Student: The target is a DUF551 domain-containing protein from Morganellaceae: MQGANWVKCSEKNPERVKFILFYAGGETHAGWMLEEGCGFYSIKISKWFDYSDVTYWCDLPLPPTPEGE

The starting binder is a nanobody, numbered sequentially along its chain: DVQLVESGGGLVQAGGSLGLSCAASGTVSNILSVGWYRQAPGKQREMVATSPRDRPDKYADSAKGRFTISRDNAKNTVYLQMNSLKPEDTAVYYCNYVRIVSPSGAEDYWGQGTQVTVSS

The two are predicted to dock like this:
Amino acid sequence: MQGANWVKCSEKNPERVKFILFYAGGETHAGWMLEEGCGFYSIKISKWFDYSDVTYWCDLPLPPTPEGE
Amino acid sequence: DVQLVESGGGLVQAGGSLGLSCAASGTVSNILSVGWYRQAPGKQREMVATSPRDRPDKYADSAKGRFTISRDNAKNTVYLQMNSLKPEDTAVYYCNYVRIVSPSGAEDYWGQGTQVTVSS
């Protein structure tokens, strides 16, 4: 993603219960990580991925500033 | 809008057992996980046990084989049975609920904590 700094989960875990993007199962998902051992929950499929199945995550980019409002 | 009240803490000798309870009230719906955390003086809060939605319960290495998390959904109550307690288990124990509140939002809920002191 443009502006996203994808982070390897092996290098740094995301904050607990923070809405993030993560890569698992060949797709990008959105959701939360609880604890390393609990895994990542995807809102797209309403299912958990094991920590070992998630290779990268990133924070969501900030929304652009609205123009001409 | 979820309120959590822990109970069951106290003083116990090493090798003893103690059961903690966490009663939840308010909007107790769409729960992603429930759990128990602890914090000793001068340390960061750490996970002890969690019970995520639709997954096996998870325990910290220090708790495996000694502690058991369980739930009574009819009473909106979560329990932590602690056996073979050690002085290192001395901490304030907090229960935690994580609730999905919107398509992109989840909220942490924490109780005030209950003190567990294990004497040697």
């Amino acid at each position: 993603m443009q502006g996203a700094n994808w982070v390897k989960c092996s290098e740094k875990n995301p904050e607990r219960v923070k809405f993030i993007l993560f890569y698992a199962g060949g797709e990008t998902h959105a959701g939360w990580m609880l604890e390393e051992g609990c895994g990542f929950y995807s809102i797209k499929i309403s299912k958990w991925f094991d920590y070992s199945d998630v290779t990268y995550w990133c924070d969501l980019p900030l929304p652009p500033t609205p123009e001409g409002e | 809008d979820v309120q959590l009240v822990e109970s069951g803490g106290g003083l116990v000798q090493a090798g003893g057992s103690l059961g903690l309870s966490c009663a939840a009230s308010g909007t107790v719906s769409n729960i992603l996980s429930v759990g128990w955390y602890r914090q000793a003086p001068g340390k960061q809060r750490e996970m002890v046990a969690t019970s995520p939605r639709d997954r096996p319960d998870k325990y910290a290495d220090s708790a495996k084989g000694r502690f058991t998390i369980s739930r009574d959904n009819a009473k909106n109550t979560v329990y932590l049975q602690m056996n073979s307690l050690k002085p290192e288990d001395t901490a304030v124990y907090y229960c935690n609920y994580v609730r999905i509140v919107s398509p992109s939002g989840a909220e942490d809920y924490w109780g005030q904590g209950t003190q567990v002191t294990v004497s040697s």

How does it sit?

Tutor: The binder's Leu32 in CDR1 and Pro52, Arg53 and Arg55 in CDR2 gather around the target's Cys38, Tyr41 and Trp48. CDR3 covers the target's Val17, Phe19 and Trp32, while binder residues Tyr37, Asn96, Asp108 and Trp110 surround target Arg16. All structures and effects on binding here are computed predictions, not measurements.

Student: What do Arg53Asn and Arg55Leu do in CDR2?

Tutor: Predicted binding is about the same, so the start remains the working design. Hydrogen bonds to the target's Tyr41, Trp48 and Cys38 go, as does a salt bridge to its Asp50. Leu55 still lies against Trp48, and extra packing from the binder's Leu32 and Ile100 may compensate.

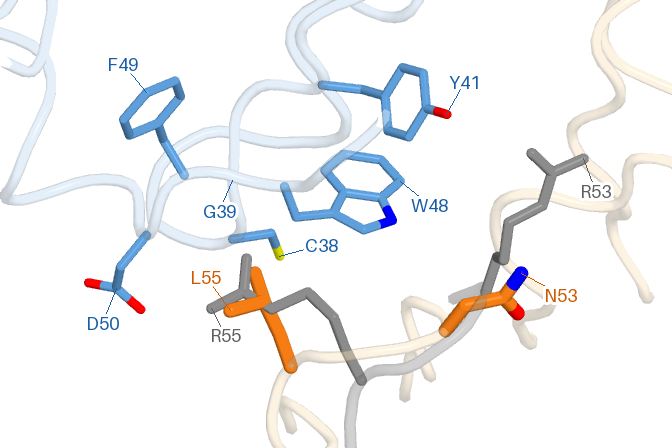
Arg53Asn and Arg55Leu near target Tyr41, Trp48 and Asp50, with old side chains gray, new ones orange and target residues blue. Throughout, dashed lines are the polar contacts of just the one model drawn; the text goes by what most predictions agree on, which may be fewer bonds.

Student: And Ser104Ala with Asp108Glu, in CDR3?

Tutor: Predicted binding hardly moves, and neither is kept. Ala104 still meets target Phe19, and the longer acid preserves the salt bridge to target Arg16, although the binder's Asn96 loses its hydrogen bond there.

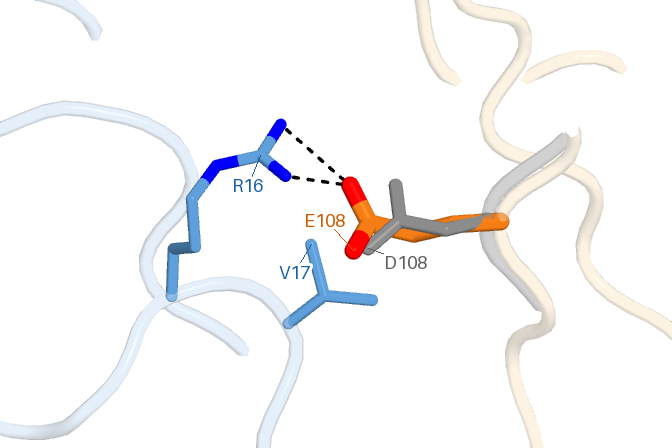
Asp108Glu beside target Arg16 and Val17.

Student: What about Val98Ala and Ile100Ser?

Tutor: The pair is predicted to bind more weakly, with no reliable placement on the target. The original CDR3 side chains cover target Val17 and Trp32, so shrinking both probably removes useful hydrophobic packing.

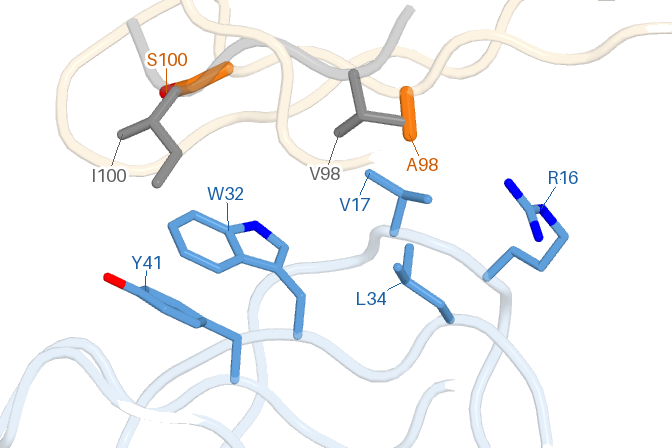
Val98Ala and Ile100Ser with target Val17 and Trp32.

Student: Next come Asp54Asn in CDR2 and Gly105Val in CDR3.

Tutor: This version is predicted to bind more tightly and becomes the working design. The contacts don't explain why: position 54 has no lasting partner, and position 105 only grazes target Trp32, before and after. Neither change can be credited alone.

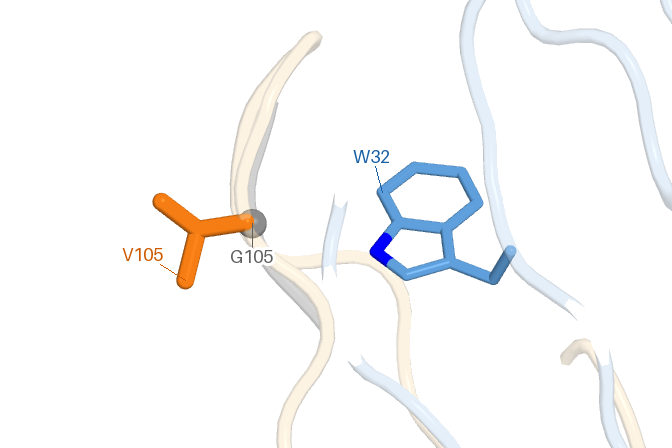
Gly105Val near target Trp32.

Student: How do Asn96Arg and Ser104Lys fare?

Tutor: They are predicted to bind far more weakly, and no convincing pose emerges. Asn96 normally hydrogen-bonds to target Arg16, and Ser104 rests on target Phe19. An arginine facing Arg16 could repel it, though this step doesn't separate the changes.

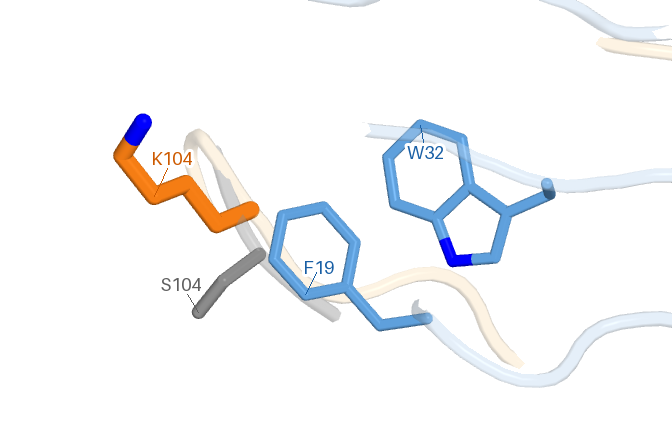
Ser104Lys near target Phe19 and Trp32, with the variant laid onto the earlier pose.

Student: Suppose CDR3 takes Val98Tyr and Ala106Trp.

Tutor: That design is expected to bind far more weakly, and its placement is uncertain. Valine and alanine fit against target Val17 and Trp32, where there may be no room for two large rings.

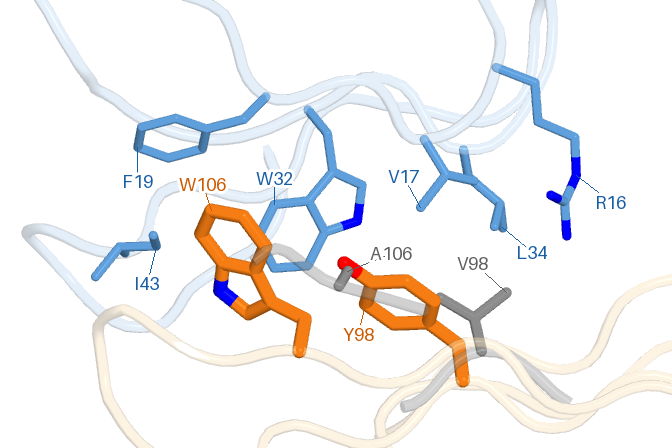
Val98Tyr and Ala106Trp around target Val17, Phe19 and Trp32.

Student: What follows from Leu32Lys with Asp108Asn?

Tutor: Much weaker binding is predicted, without a dependable pose. Lysine brings charge to where leucine packs on target Tyr41 and Trp48, and asparagine cannot form the salt bridge to target Arg16. Either could be costly.

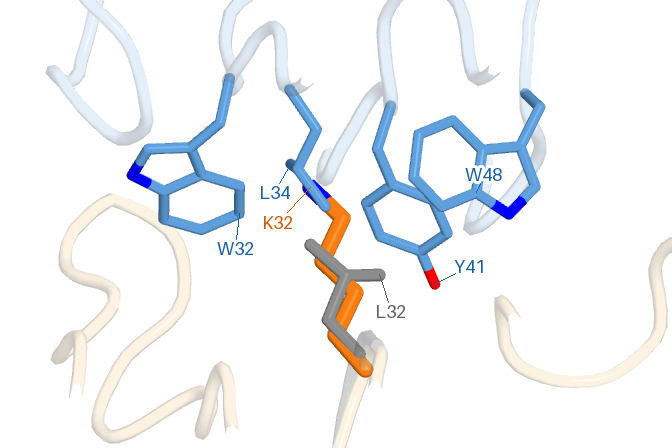
Leu32Lys near target Tyr41 and Trp48, with the variant laid onto the earlier pose.

Student: And Leu32Phe with Thr50Ile in CDR2?

Tutor: Together they are predicted to bind more weakly. Phe32 adds target Trp32 to its partners and Ile50 reaches target Leu34, but the binder's Pro52 leaves target Cys38 and Arg53 loses its hydrogen bond to target Tyr41. The added bulk may displace CDR2.

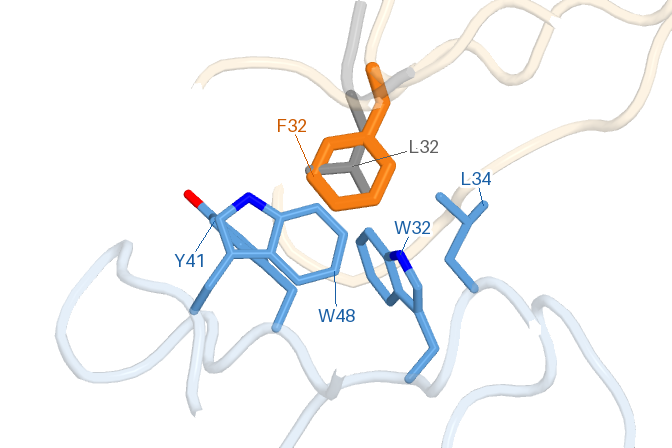
Leu32Phe among target Trp32, Leu34, Tyr41 and Trp48.

Student: What does Pro103Val do in CDR3?

Tutor: It leaves predicted binding essentially level and isn't adopted. Both residues merely brush the target's Phe19, Trp32 and Ile43, so little seems to depend on this side chain.

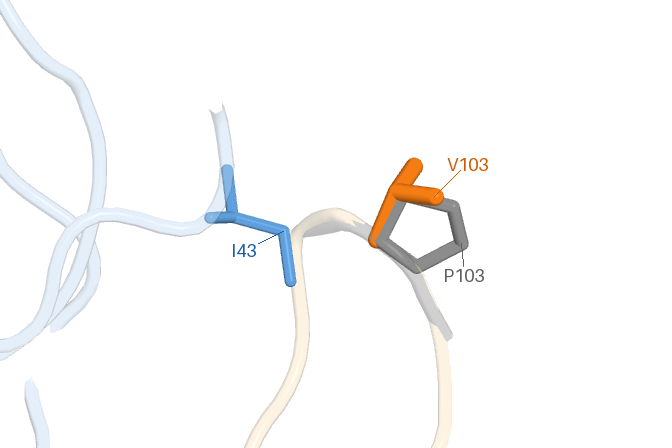
Pro103Val near target Ile43.

Student: How about Leu32Met?

Tutor: The prediction is about equal, so leucine stays. Methionine keeps target Tyr41 and Trp48 and reaches Trp32, while the binder's Pro52 slips off target Cys38. A flexible hydrophobic chain seems an adequate substitute.

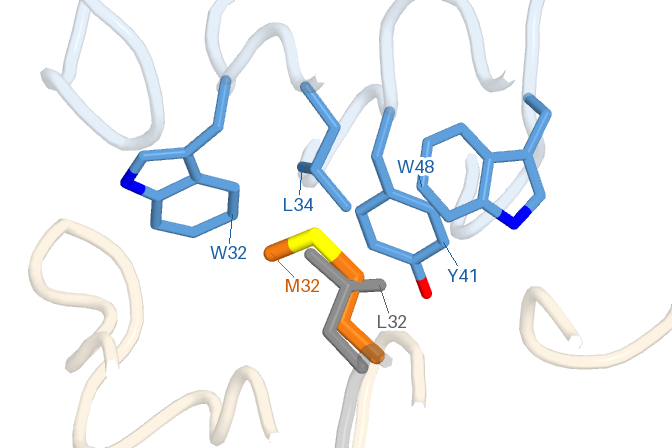
Leu32Met with target Trp32, Tyr41 and Trp48.

Student: Then Ser104Gly with Ala106Thr?

Tutor: This combination is predicted to bind more weakly. Thr106 adds target Val17 to its contact with Trp32, but Gly104 largely lets go of target Phe19. Lost packing, a looser loop or threonine's polar bulk could be responsible.

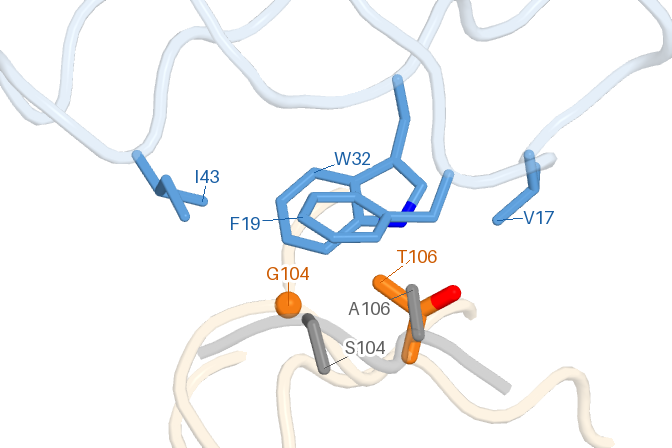
Ser104Gly and Ala106Thr beside target Val17, Phe19 and Trp32.

Student: What happens with Ser33Ile in CDR1, plus Ser104Lys?

Tutor: The model predicts weaker binding. Ser33 scarcely reaches target Leu34, whereas isoleucine presses on Leu34 and Cys38, perhaps displacing the binder's Pro52, which loses Cys38. Lys104 still meets target Phe19. Since a pose survives, Asn96Arg probably contributed to the earlier large drop.

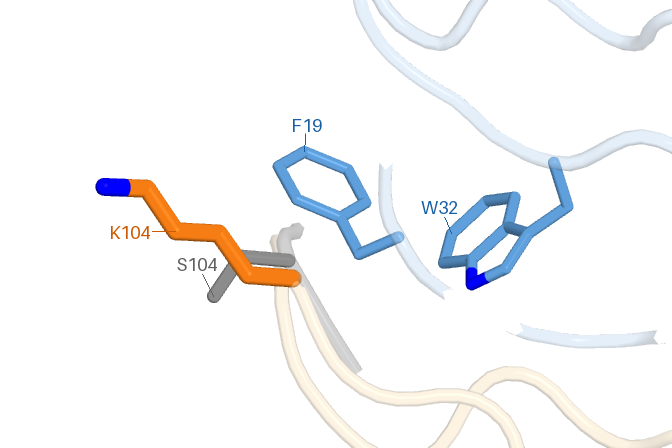
Ser104Lys beside target Phe19 and Trp32.

Student: And Pro52Leu in CDR2?

Tutor: It is predicted to bind more tightly, and joins the working design. Leucine has the same target partners as proline, Cys38 and Trp48, but may fill the space better or relax the loop. The binder's Arg53 now also packs against target Tyr41, and Trp110 against target Arg16.

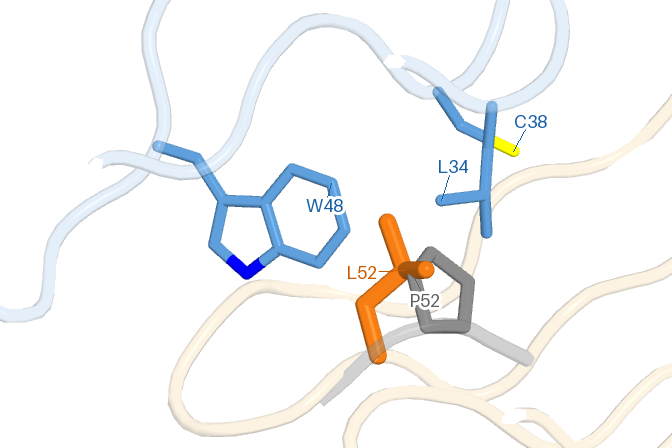
Pro52Leu with target Leu34, Cys38 and Trp48.

Student: What about Arg53Val with Ile100Arg?

Tutor: These are predicted to bind more weakly. Val53 gives up arginine's hydrogen bonds to target Tyr41 and Trp48. Arg100 keeps target Trp32 but trades Tyr41 for Ile43, so Tyr41 loses both as partners.

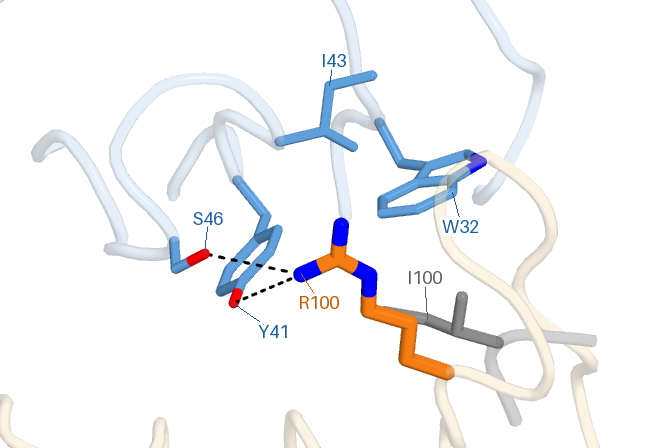
Ile100Arg among target Trp32, Tyr41 and Ile43.

Student: How does Arg55Ser with Pro103Val compare?

Tutor: Predicted binding is much the same, and neither carries forward. Ser55 still touches target Trp48 but loses the Cys38 hydrogen bond and Asp50 salt bridge, while Val103 stays peripheral. A new hydrogen bond from the binder's Asn54 to target Ser46 may help, but Arg55 again looks replaceable.

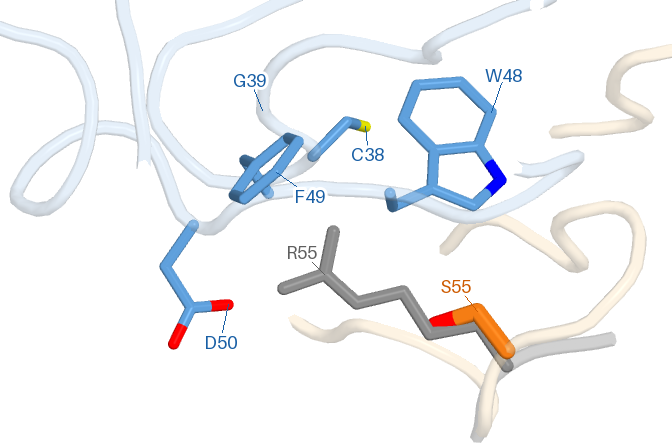
Arg55Ser near target Cys38, Trp48 and Asp50.

Student: And Ile100Arg by itself?

Tutor: Alone, it too is predicted to bind more weakly. It again swaps target Tyr41 for Ile43, and the binder's Leu32 comes off target Trp48. This aromatic patch seems to prefer a compact hydrophobic residue to a long charged one.

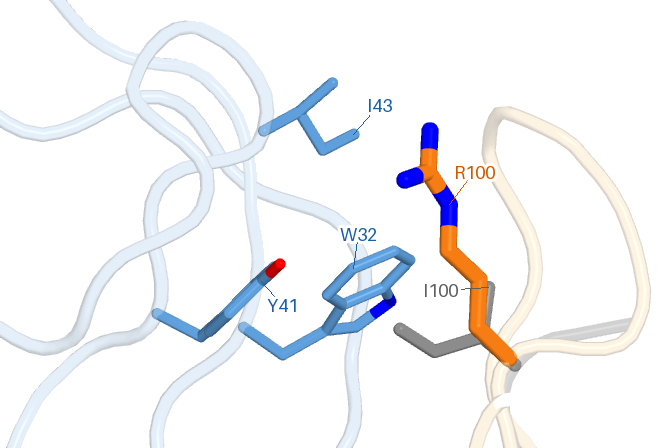
Ile100Arg with target Trp32, Tyr41 and Ile43.

Student: What do Leu32Ile and Ser104Leu give?

Tutor: A design predicted to bind more weakly. Ile32 keeps target Tyr41 and Trp48, adding a backbone hydrogen bond to the latter, and Leu104 still meets target Phe19. The contacts leave the drop unexplained.

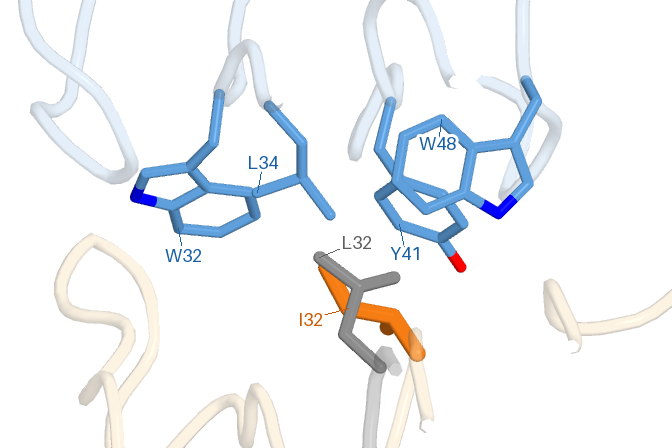
Leu32Ile beside target Tyr41 and Trp48.

Student: And Ser33Ala?

Tutor: No real difference is predicted, so serine remains. Both residues only skim target Leu34, suggesting that the hydroxyl contributes little.

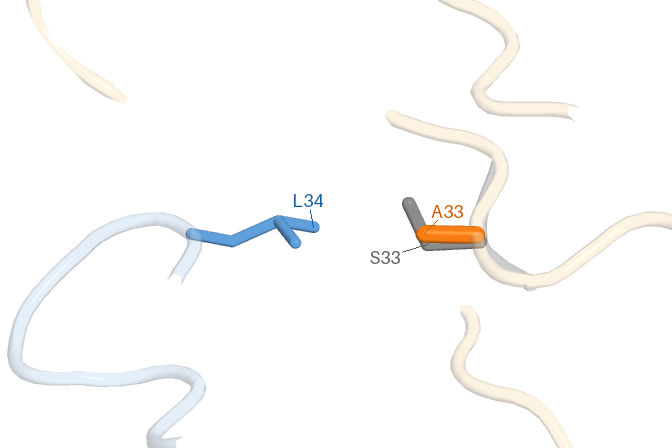
Ser33Ala near target Leu34.

Student: What about Leu52Tyr?

Tutor: With tyrosine, the design is predicted to bind more weakly. The ring keeps target Cys38 and Trp48 and adds Leu34, but the binder's Thr50 loses Cys38. Tyrosine may overfill a space that suits leucine.

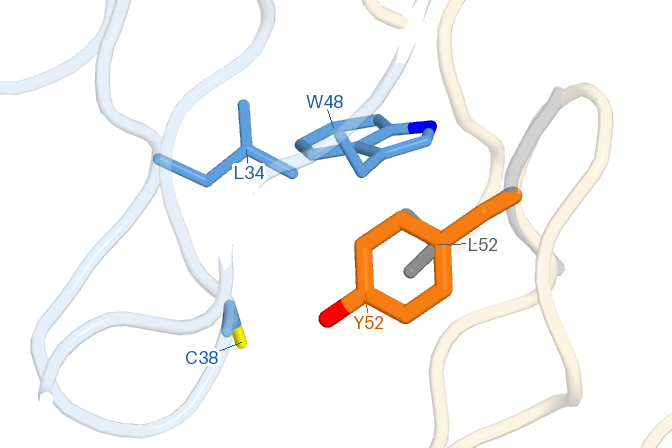
Leu52Tyr among target Leu34, Cys38 and Trp48.

Student: Which design comes out best?

Tutor: The one carrying Pro52Leu, Asp54Asn and Gly105Val: DVQLVESGGGLVQAGGSLGLSCAASGTVSNILSVGWYRQAPGKQREMVATSLRNRPDKYADSAKGRFTISRDNAKNTVYLQMNSLKPEDTAVYYCNYVRIVSPSVAEDYWGQGTQVTVSS

It is predicted to bind far more tightly than the start, with moderate confidence in the modelled interface.

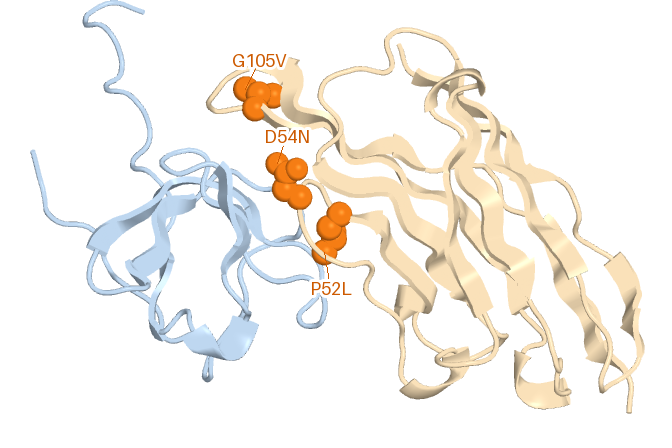
The final complex, with the target pale blue, the binder pale orange and side chains that differ from the start as orange spheres.

Student: So what does this target want from a binder?

Tutor: The predictions favor medium-sized hydrophobic side chains against its Cys38, Trp32, Tyr41 and Trp48: leucine at binder position 52, leucine or methionine at 32, and isoleucine at 100. They also favor keeping Val98 and small residues at 104 and 106 over the target's Val17, Phe19 and Trp32, and Asn96 with an acid at 108 facing its Arg16, though that evidence comes from paired changes. Asn54 and Val105 help as a pair, for unclear reasons, while binder positions 55 and 103 look tolerant.

They disfavor arginine at 100 and tyrosine at 52. Within pairs, positive charge at 32 or 96, large rings at 98 and 106, and shrinking 98 and 100 also fare poorly. Extra contacts from a bulkier side chain often coincide with a neighbor losing its own, so fit appears to matter more than size.